# A minibinder against a response regulator transcription factor

The starting design was an 83-residue minibinder that laid its β-strands against a response regulator transcription factor from Pseudomonadota. All structures and binding outcomes described here came from computation rather than measurement.

Target sequence: MLKVVIIDGNSITRNLLSTLLVAGGHDVIGDSNTSDAGLARAIKLQPQIVCIDIGETSDQGFGMLDLLRESLPKALIFLVSGNMDPAIVQGASQRGIHGFIVKPFNPVTVQTIIRNAILKIARQQQARATAATEAATPNVKPIEDAR

Starting binder sequence: MFVSVKVTPEQLEDFERVFAKFEENYPEVLVFPVFLKGKDGEPYSIVYIQAEKEDMKKLFKSLKENGKGDYPEPTVFGNEKLN

Predicted starting complex, target first:
Amino acid sequence: MLKVVIIDGNSITRNLLSTLLVAGGHDVIGDSNTSDAGLARAIKLQPQIVCIDIGETSDQGFGMLDLLRESLPKALIFLVSGNMDPAIVQGASQRGIHGFIVKPFNPVTVQTIIRNAILKIARQQQARATAATEAATPNVKPIEDAR
Amino acid sequence: MFVSVKVTPEQLEDFERVFAKFEENYPEVLVFPVFLKGKDGEPYSIVYIQAEKEDMKKLFKSLKENGKGDYPEPTVFGNEKLN
Repeated sequence: MLKVVIIDGNSITRNLLSTLLVAGGHDVIGDSNTSDAGLARAIKLQPQIVCIDIGETSDQGFGMLDLLRESLPKALIFLVSGNMDPAIVQGASQRGIHGFIVKPFNPVTVQTIIRNAILKIARQQQARATAATEAATPNVKPIEDAR
Repeated sequence: MFVSVKVTPEQLEDFERVFAKFEENYPEVLVFPVFLKGKDGEPYSIVYIQAEKEDMKKLFKSLKENGKGDYPEPTVFGNEKLN
């Protein structure tokens, strides 16, 4: 169960997505519109997952992603859009988002996207922990499991 | 370069299997599946790929050699060519 904040200018969309995420076992701790005050409130909640619709491709929209990445560096960020054109995908991926959710929402697809991103991060964290242990003890032979 | 490939769920599973091995040696290649539904309600995905041109060529060569199915022709964005 991870803490989720939804940022979208459309309240019907926020309610629909919230319902899907709660059914998937996540804790939706807040939602807001895309105003500066809305983003500030969302960041203050310190979510583990952010689902955000930045609207059309613009410097202002991509700036919201930059702010979230700077302010919530450990959070998973999913871009929500009714139109996932290549420019939006390229710009958002270069900003380090973790996945894309296309409107209209499908409950199974939304839960799959989030679960896969969580699992990928968990595998990456395990790999990093293993590498750090090996770097800390470079002369230690790998232990074979004789049991 | 930036490309996309439209895939079925089965093709996506195959793509992800091949890419999991591929990315071990090519960590700079970024792949983002976007999950969609067609007008008939059938699920499909568009897989977006960002990579240097040479790494992109190696990825599609690996898909051809290690994959199980025929993938549709990728859409290449901009003036670059894949071959």

The binder's second strand ran through the middle of the interface. Its Phe32 and Val34 shared target Phe100 and reached target Ser93 and Met84, respectively. Further along, Phe35 lay against target Thr109 and Ile113, and Leu36 against target Val102.

Other binder residues gathered around the target helix bearing Pro86, Val89 and Gln90: Phe2 from the first strand, Tyr48 and Gln50 from the third, and Phe77 from a loop. Each candidate was made from, and compared with, the best design so far, called the reference. Swaps always refer to binder residues.

## The strand face

With Phe2Asn + Leu36Met, the binder's predicted hold on the target loosened. Phe2 had covered target Pro86, Val89 and Gln90, while Leu36 had met target Val102. The candidate could not be placed reliably, so its contacts were unknown. Trading a ring for a small amide, or a branched side chain for a more flexible one, could each have cost packing, and the pair did not separate these effects.

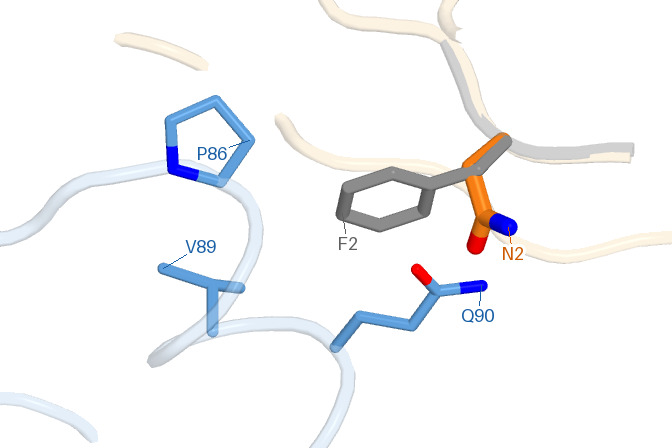
Phe2Asn laid onto the reference pose, with the old side chain in gray, the new one in orange and target Pro86, Val89 and Gln90 in blue. Each close-up shows one of several predicted models, with close polar atoms joined by dashes; a bond that most other predictions lack is treated as absent in the text.

Modeling suggested that Tyr48Ala loosened binding relative to the reference. The tyrosine had rested on target Pro86 and Val89 and formed a hydrogen bond to the backbone of target Met84. No dependable pose emerged for the candidate, but alanine has neither the ring nor the hydroxyl, and probably left a gap above the third strand.

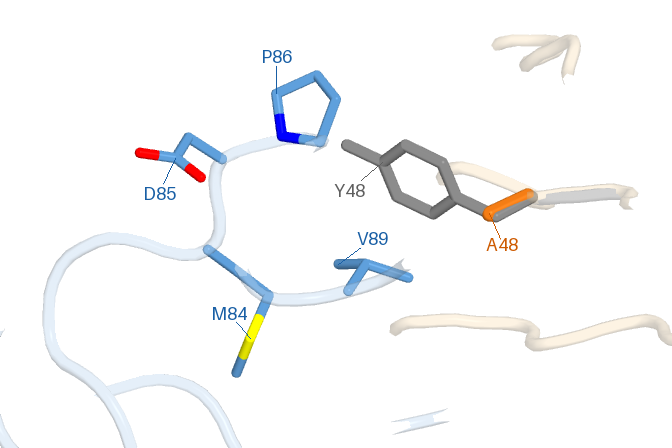
Tyr48Ala superimposed on the reference pose, beside target Met84, Asp85, Pro86 and Val89.

Phe35Tyr + Gln50Ile was expected to lower affinity for the target. The first swap added a hydroxyl to the ring lying on target Thr109 and Ile113. The second replaced an amide, hydrogen-bonded to target Gln90, with a hydrocarbon unable to make that bond. With two changes and an uncertain pose, the loss could not be assigned to either.

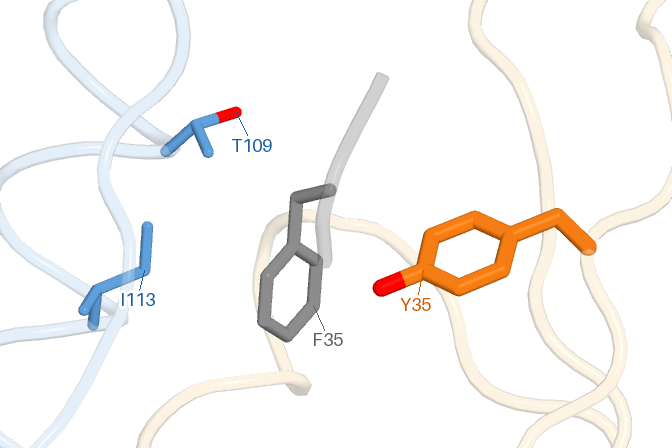
Phe35Tyr overlaid on the reference pose, with target Thr109 and Ile113.

With Phe32Asn, the computed grip on the target weakened. Phe32 had sat against target Ser93 and Phe100, pairing one aromatic side chain with another. The candidate's position was unresolved, but a short amide that favors water or hydrogen-bond partners was probably a poor substitute on this surface.

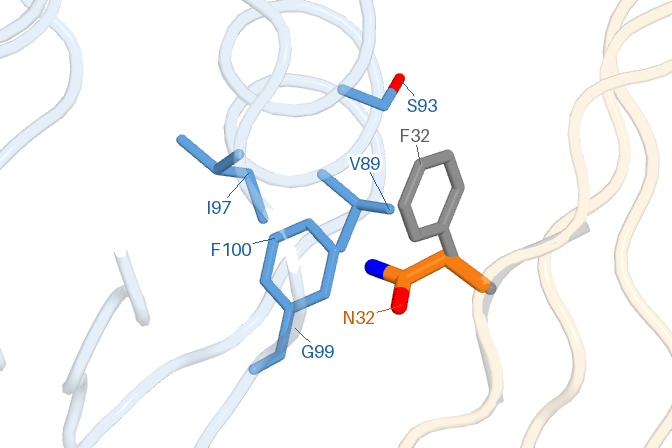
Phe32Asn laid onto the reference pose, among target Val89, Ser93, Ile97, Gly99 and Phe100.

The calculations suggested that Phe2Asp + Phe77Tyr bound more loosely than the reference. Both phenylalanines had touched target Pro86, and Phe2 had also reached target Val89 and Gln90. A carboxylate is costly to bury against nonpolar side chains, which made aspartate a plausible cause, although the pair gave no trustworthy pose and isolated neither swap. The starting design remained the reference.

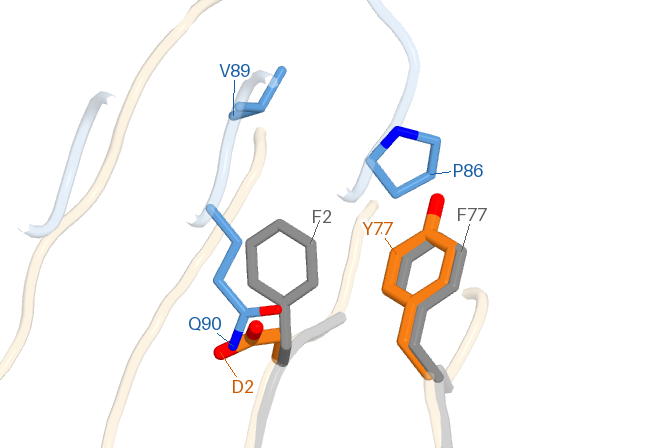
Phe2Asp + Phe77Tyr superimposed on the reference pose, near target Pro86, Val89 and Gln90.

## The first helix and the first strand

Ala20Ile was expected to raise affinity for the target, and this candidate became the reference. Ala20, in the binder's first helix, had made no consistent contact, whereas isoleucine just reached target Arg123. Arginine has a hydrocarbon stem beneath its charged tip, against which a nonpolar side chain can rest.

So light a touch may not have explained the whole gain. The new reference also showed a salt bridge between binder Glu23 and the same arginine, suggesting that the helix as a whole had become better engaged.

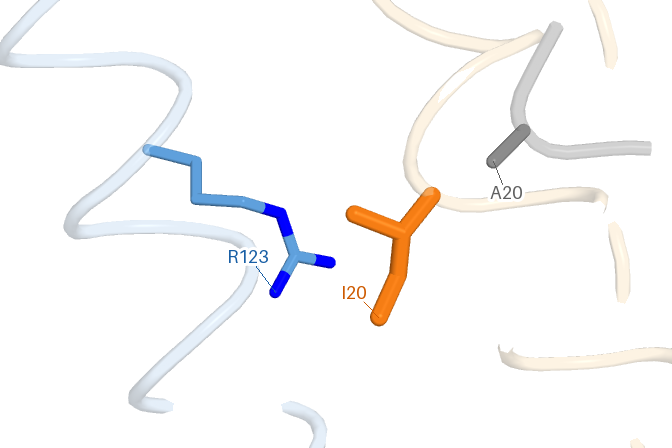
Ala20Ile beside target Arg123.

With Phe2Leu, the predicted hold loosened sharply. In the new reference, Phe2 lay against target Val89 and Gln90, but the leucine candidate had no well-defined placement. Leucine is also hydrophobic, so nonpolar character alone seemed insufficient here. The reach or flat face of the ring probably mattered.

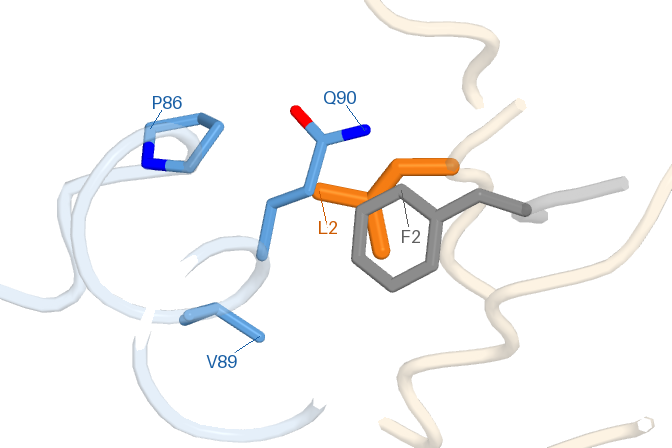
Phe2Leu with target Pro86, Val89 and Gln90.

Modeling indicated that Glu23Ala greatly loosened binding compared with the reference. Alanine suits a helix, but it lacks the carboxylate that had paired with target Arg123. Loss of that salt bridge was the simplest explanation, though the candidate's own contacts could not be established.

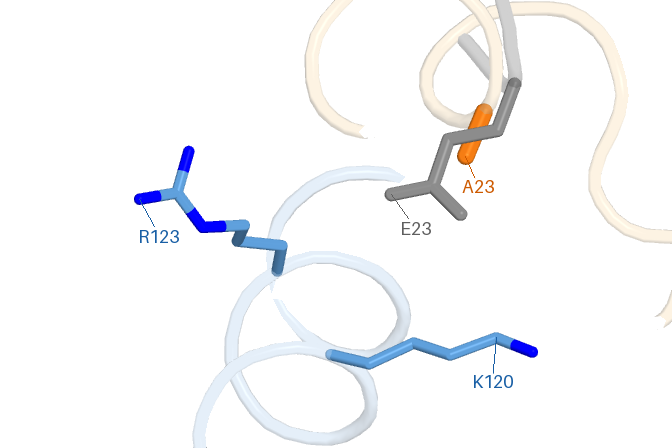
Glu23Ala near target Lys120 and Arg123.

Phe2Tyr was expected to lower affinity substantially, and it yielded no reliable pose. The swap kept the ring that had met target Val89 and Gln90 and added only a hydroxyl. That group may have lacked room, or may have been shielded from water without finding a partner. Even a conservative swap can be costly where a ring fits closely.

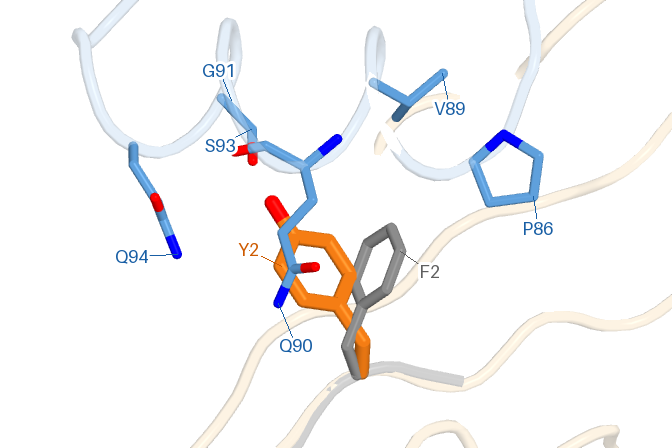
Phe2Tyr overlaid on the reference pose, with target Pro86, Val89, Gln90, Gly91, Ser93 and Gln94.

With Glu23Lys, the computed hold on the target became much weaker. The swap put a positive charge where glutamate had paired with target Arg123, with target Lys120 nearby. Repulsion was plausible but, without a settled pose, unconfirmed. Since neutral alanine had also fared badly, the missing negative charge was the likely common cause.

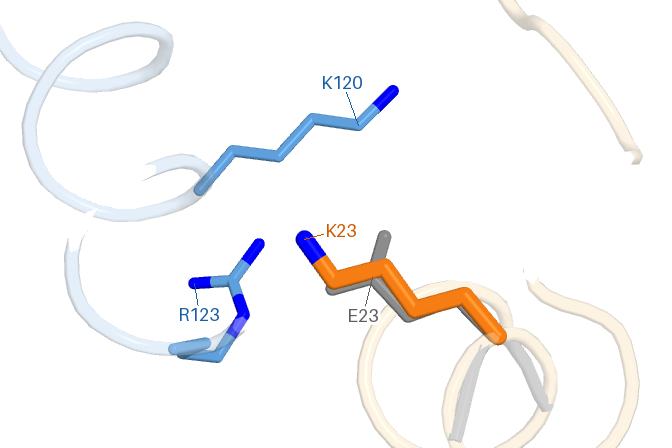
Glu23Lys laid onto the reference pose, beside target Lys120 and Arg123.

## The rings around target Pro86 and Phe100

The modeled complex suggested that Phe77His left binding about the same, and the reference was retained. Histidine rested on target Pro86 as phenylalanine had. Proline often lies against aromatic faces, and this loop position apparently accepted a smaller, more polar ring in that role.

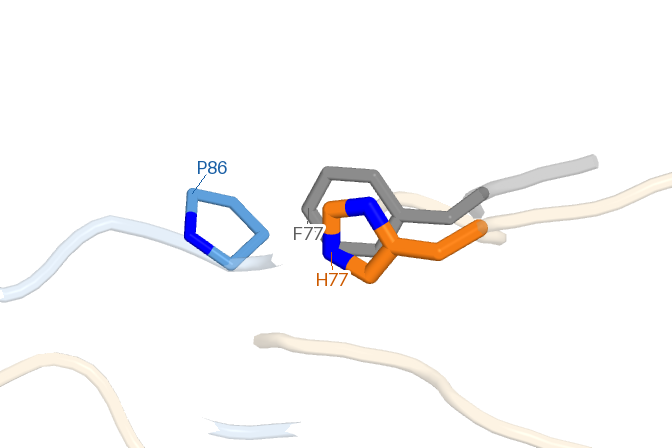
Phe77His next to target Pro86.

Phe2Ile was expected to reduce affinity by a wide margin. Isoleucine generally favors β-strands, but its compact, branched shape probably could not reproduce the ring's contact with target Val89 and Gln90. As with leucine, the model could not place the candidate with any certainty.

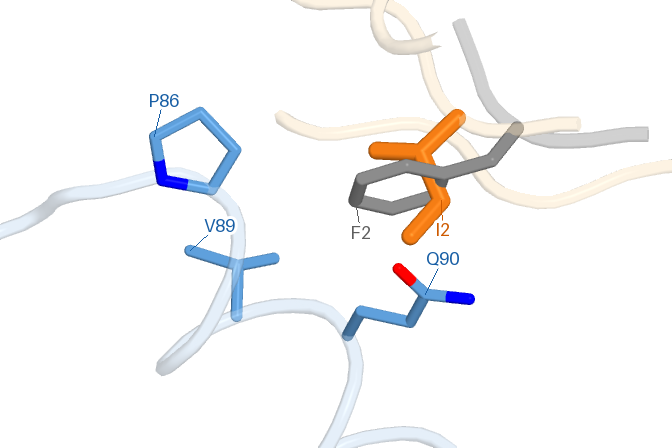
Phe2Ile alongside target Pro86, Val89 and Gln90.

With Phe32Leu, the predicted grip slackened severely. In the reference, Phe32 spread across target Ser93, Ile97, His98, Gly99 and Phe100. The leucine's contacts were undetermined, but its smaller, nonplanar side chain presumably covered less of this broad patch and gave up the aromatic pairing.

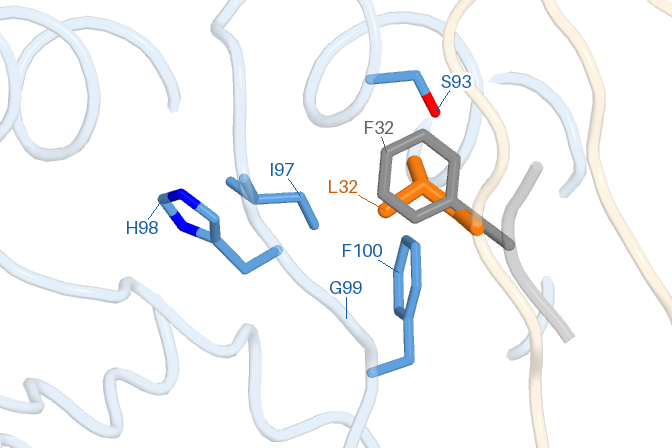
Phe32Leu among target Ser93, Ile97, His98, Gly99 and Phe100.

The calculations suggested that Phe32Ala bound far more loosely than the reference. Only a methyl group remained where the ring had stretched from target Ser93 to Phe100, and no convincing pose was found. Polar, aliphatic and very small replacements had now all lost ground, pointing to a need for a large, flat side chain.

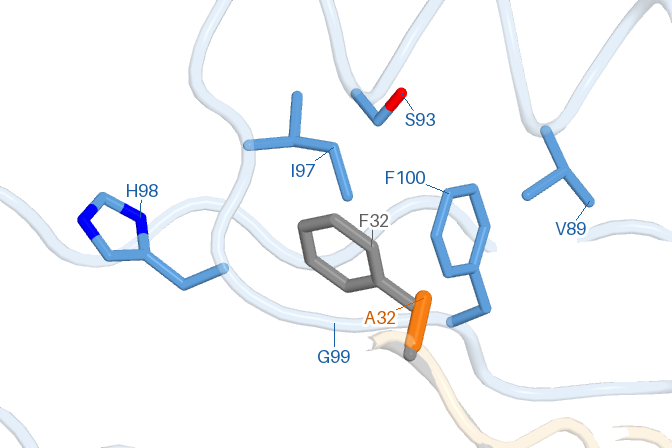
Phe32Ala superimposed on the reference pose, with target Val89, Ser93, Ile97, His98, Gly99 and Phe100.

Phe2Asn, this time alone, was expected to lower affinity greatly. It removed the ring from target Val89 and Gln90 and left the binding geometry uncertain. Asparagine was therefore unfavorable without Leu36Met and could have accounted for the earlier paired result. The effect of methionine itself remained unknown.

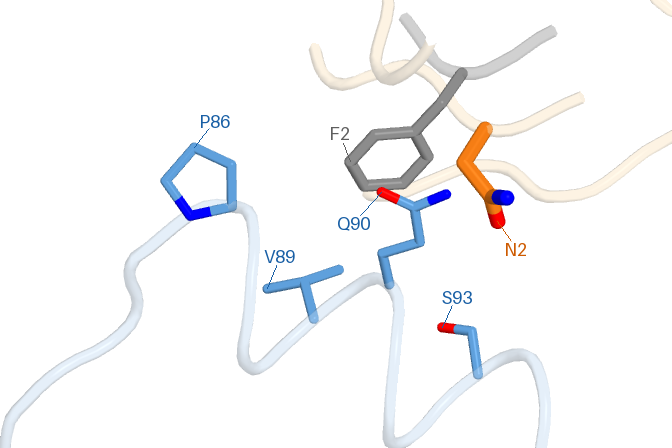
Phe2Asn near target Pro86, Val89, Gln90 and Ser93.

## The third strand and the nearby loop

With Gln50Thr + Phe77Tyr, the binder's predicted hold tightened, and both swaps joined Ala20Ile in the reference. Gln50 had by then only grazed target Gln90, and threonine instead brushed target Ser93. Tyr77 kept the loop's contact with target Pro86, while binder Phe32 lost its contact with target His98.

These small shifts did not explain the gain. Threonine may have steadied the strand, as β-branched residues often do, or tyrosine may have suited a partly exposed site. Neither swap was tried alone, so the credit belonged to the pair.

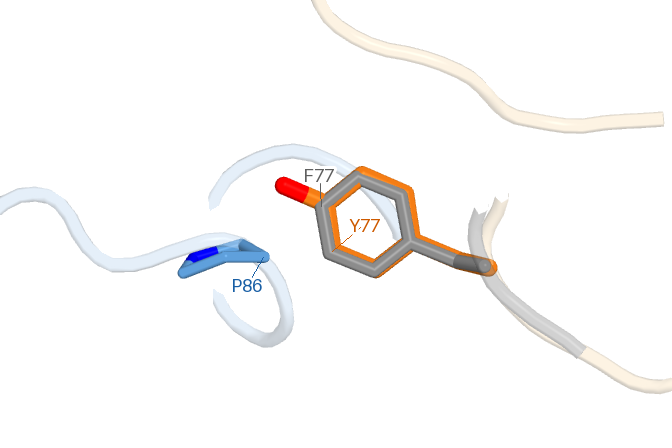
Phe77Tyr beside target Pro86.

## The second strand against target Thr109 and Ile113

The modeled complex suggested that Phe35Gln loosened binding greatly versus the reference. Glutamine still touched target Thr109 and formed a hydrogen bond to it, but the contact with target Ile113 disappeared. Elsewhere, binder Tyr48 regained its hydrogen bond to the backbone of target Met84, which the reference lacked. Such bonds replace bonds to water and often bring little net benefit, and here they apparently could not repay the lost nonpolar packing.

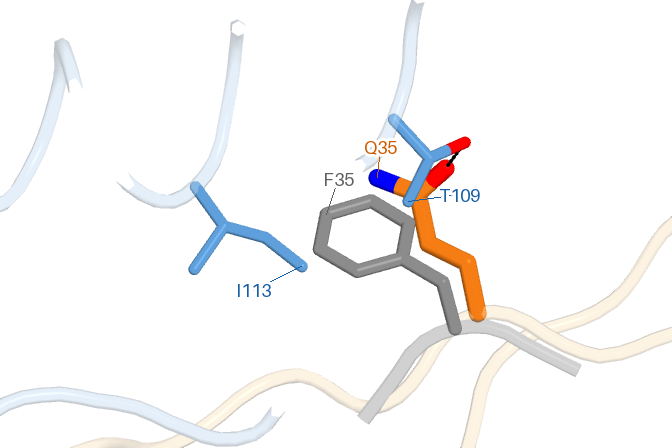
Phe35Gln with target Thr109 and Ile113.

Phe35Tyr was expected to raise affinity for the target, and it was carried forward. Tyrosine lay against target Thr109 and Ile113 just as phenylalanine had, so the contacts gave no clear reason for the gain. It may have offered a polar tip to the surroundings while preserving the ring's packing. The earlier loss with Phe35Tyr + Gln50Ile could thus have come from isoleucine or from the different reference on which that pair was built.

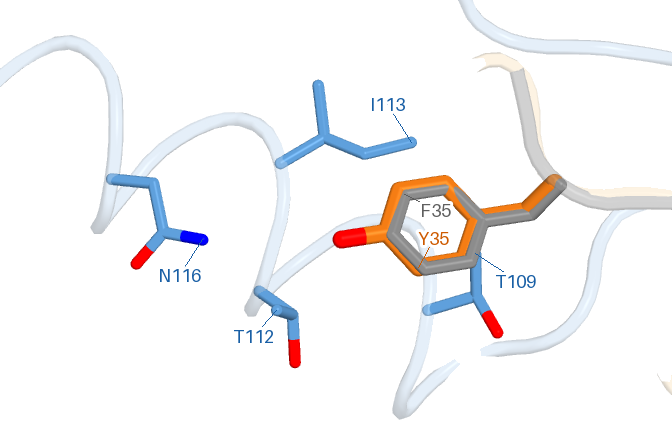
Phe35Tyr among target Thr109, Thr112, Ile113 and Asn116.

## The interface as a whole

The best design carried Ala20Ile + Phe35Tyr + Gln50Thr + Phe77Tyr. It was predicted to bind far better than the starting design, and its interface was modeled with confidence.

Final binder sequence: MFVSVKVTPEQLEDFERVFIKFEENYPEVLVFPVYLKGKDGEPYSIVYITAEKEDMKKLFKSLKENGKGDYPEPTVYGNEKLN

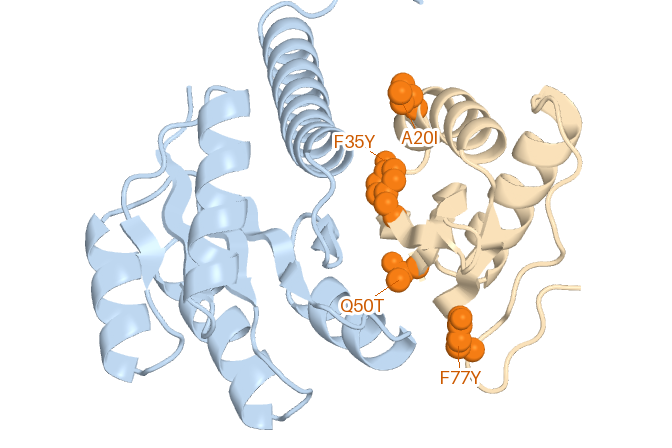
The whole final complex, with the target in pale blue, the binder in pale orange and the side chains that differ from the start as orange spheres.

The predictions favored a strand face rich in aromatic rings, each matched to its site. Phenylalanine was preferred at binder position 2, against target Pro86, Val89 and Gln90, and at position 32, against target Ser93, Ile97 and Phe100. Tyrosine did best at position 35, over target Thr109 and Ile113. Binder Tyr48 ended up against target Pro86 and Val89 without its initial hydrogen bond, suggesting that its ring was the more lasting contribution. Binder Val34 and Leu36 completed the nonpolar surface, though neither was varied alone.

Beside this face, the models favored isoleucine at binder position 20 and glutamate at 23, which in the final complex met target Arg123 through packing and a salt bridge, respectively. Position 77 accepted several rings against target Pro86, with tyrosine favored in combination with binder Thr50.

The predictions argued against aliphatic or small polar replacements at binder positions 2 and 32, against even an added hydroxyl at 2, and against trimming 32 or 48 to alanine. They also disfavored removing or reversing the charge at 23, and giving up the ring at 35 in exchange for a hydrogen bond.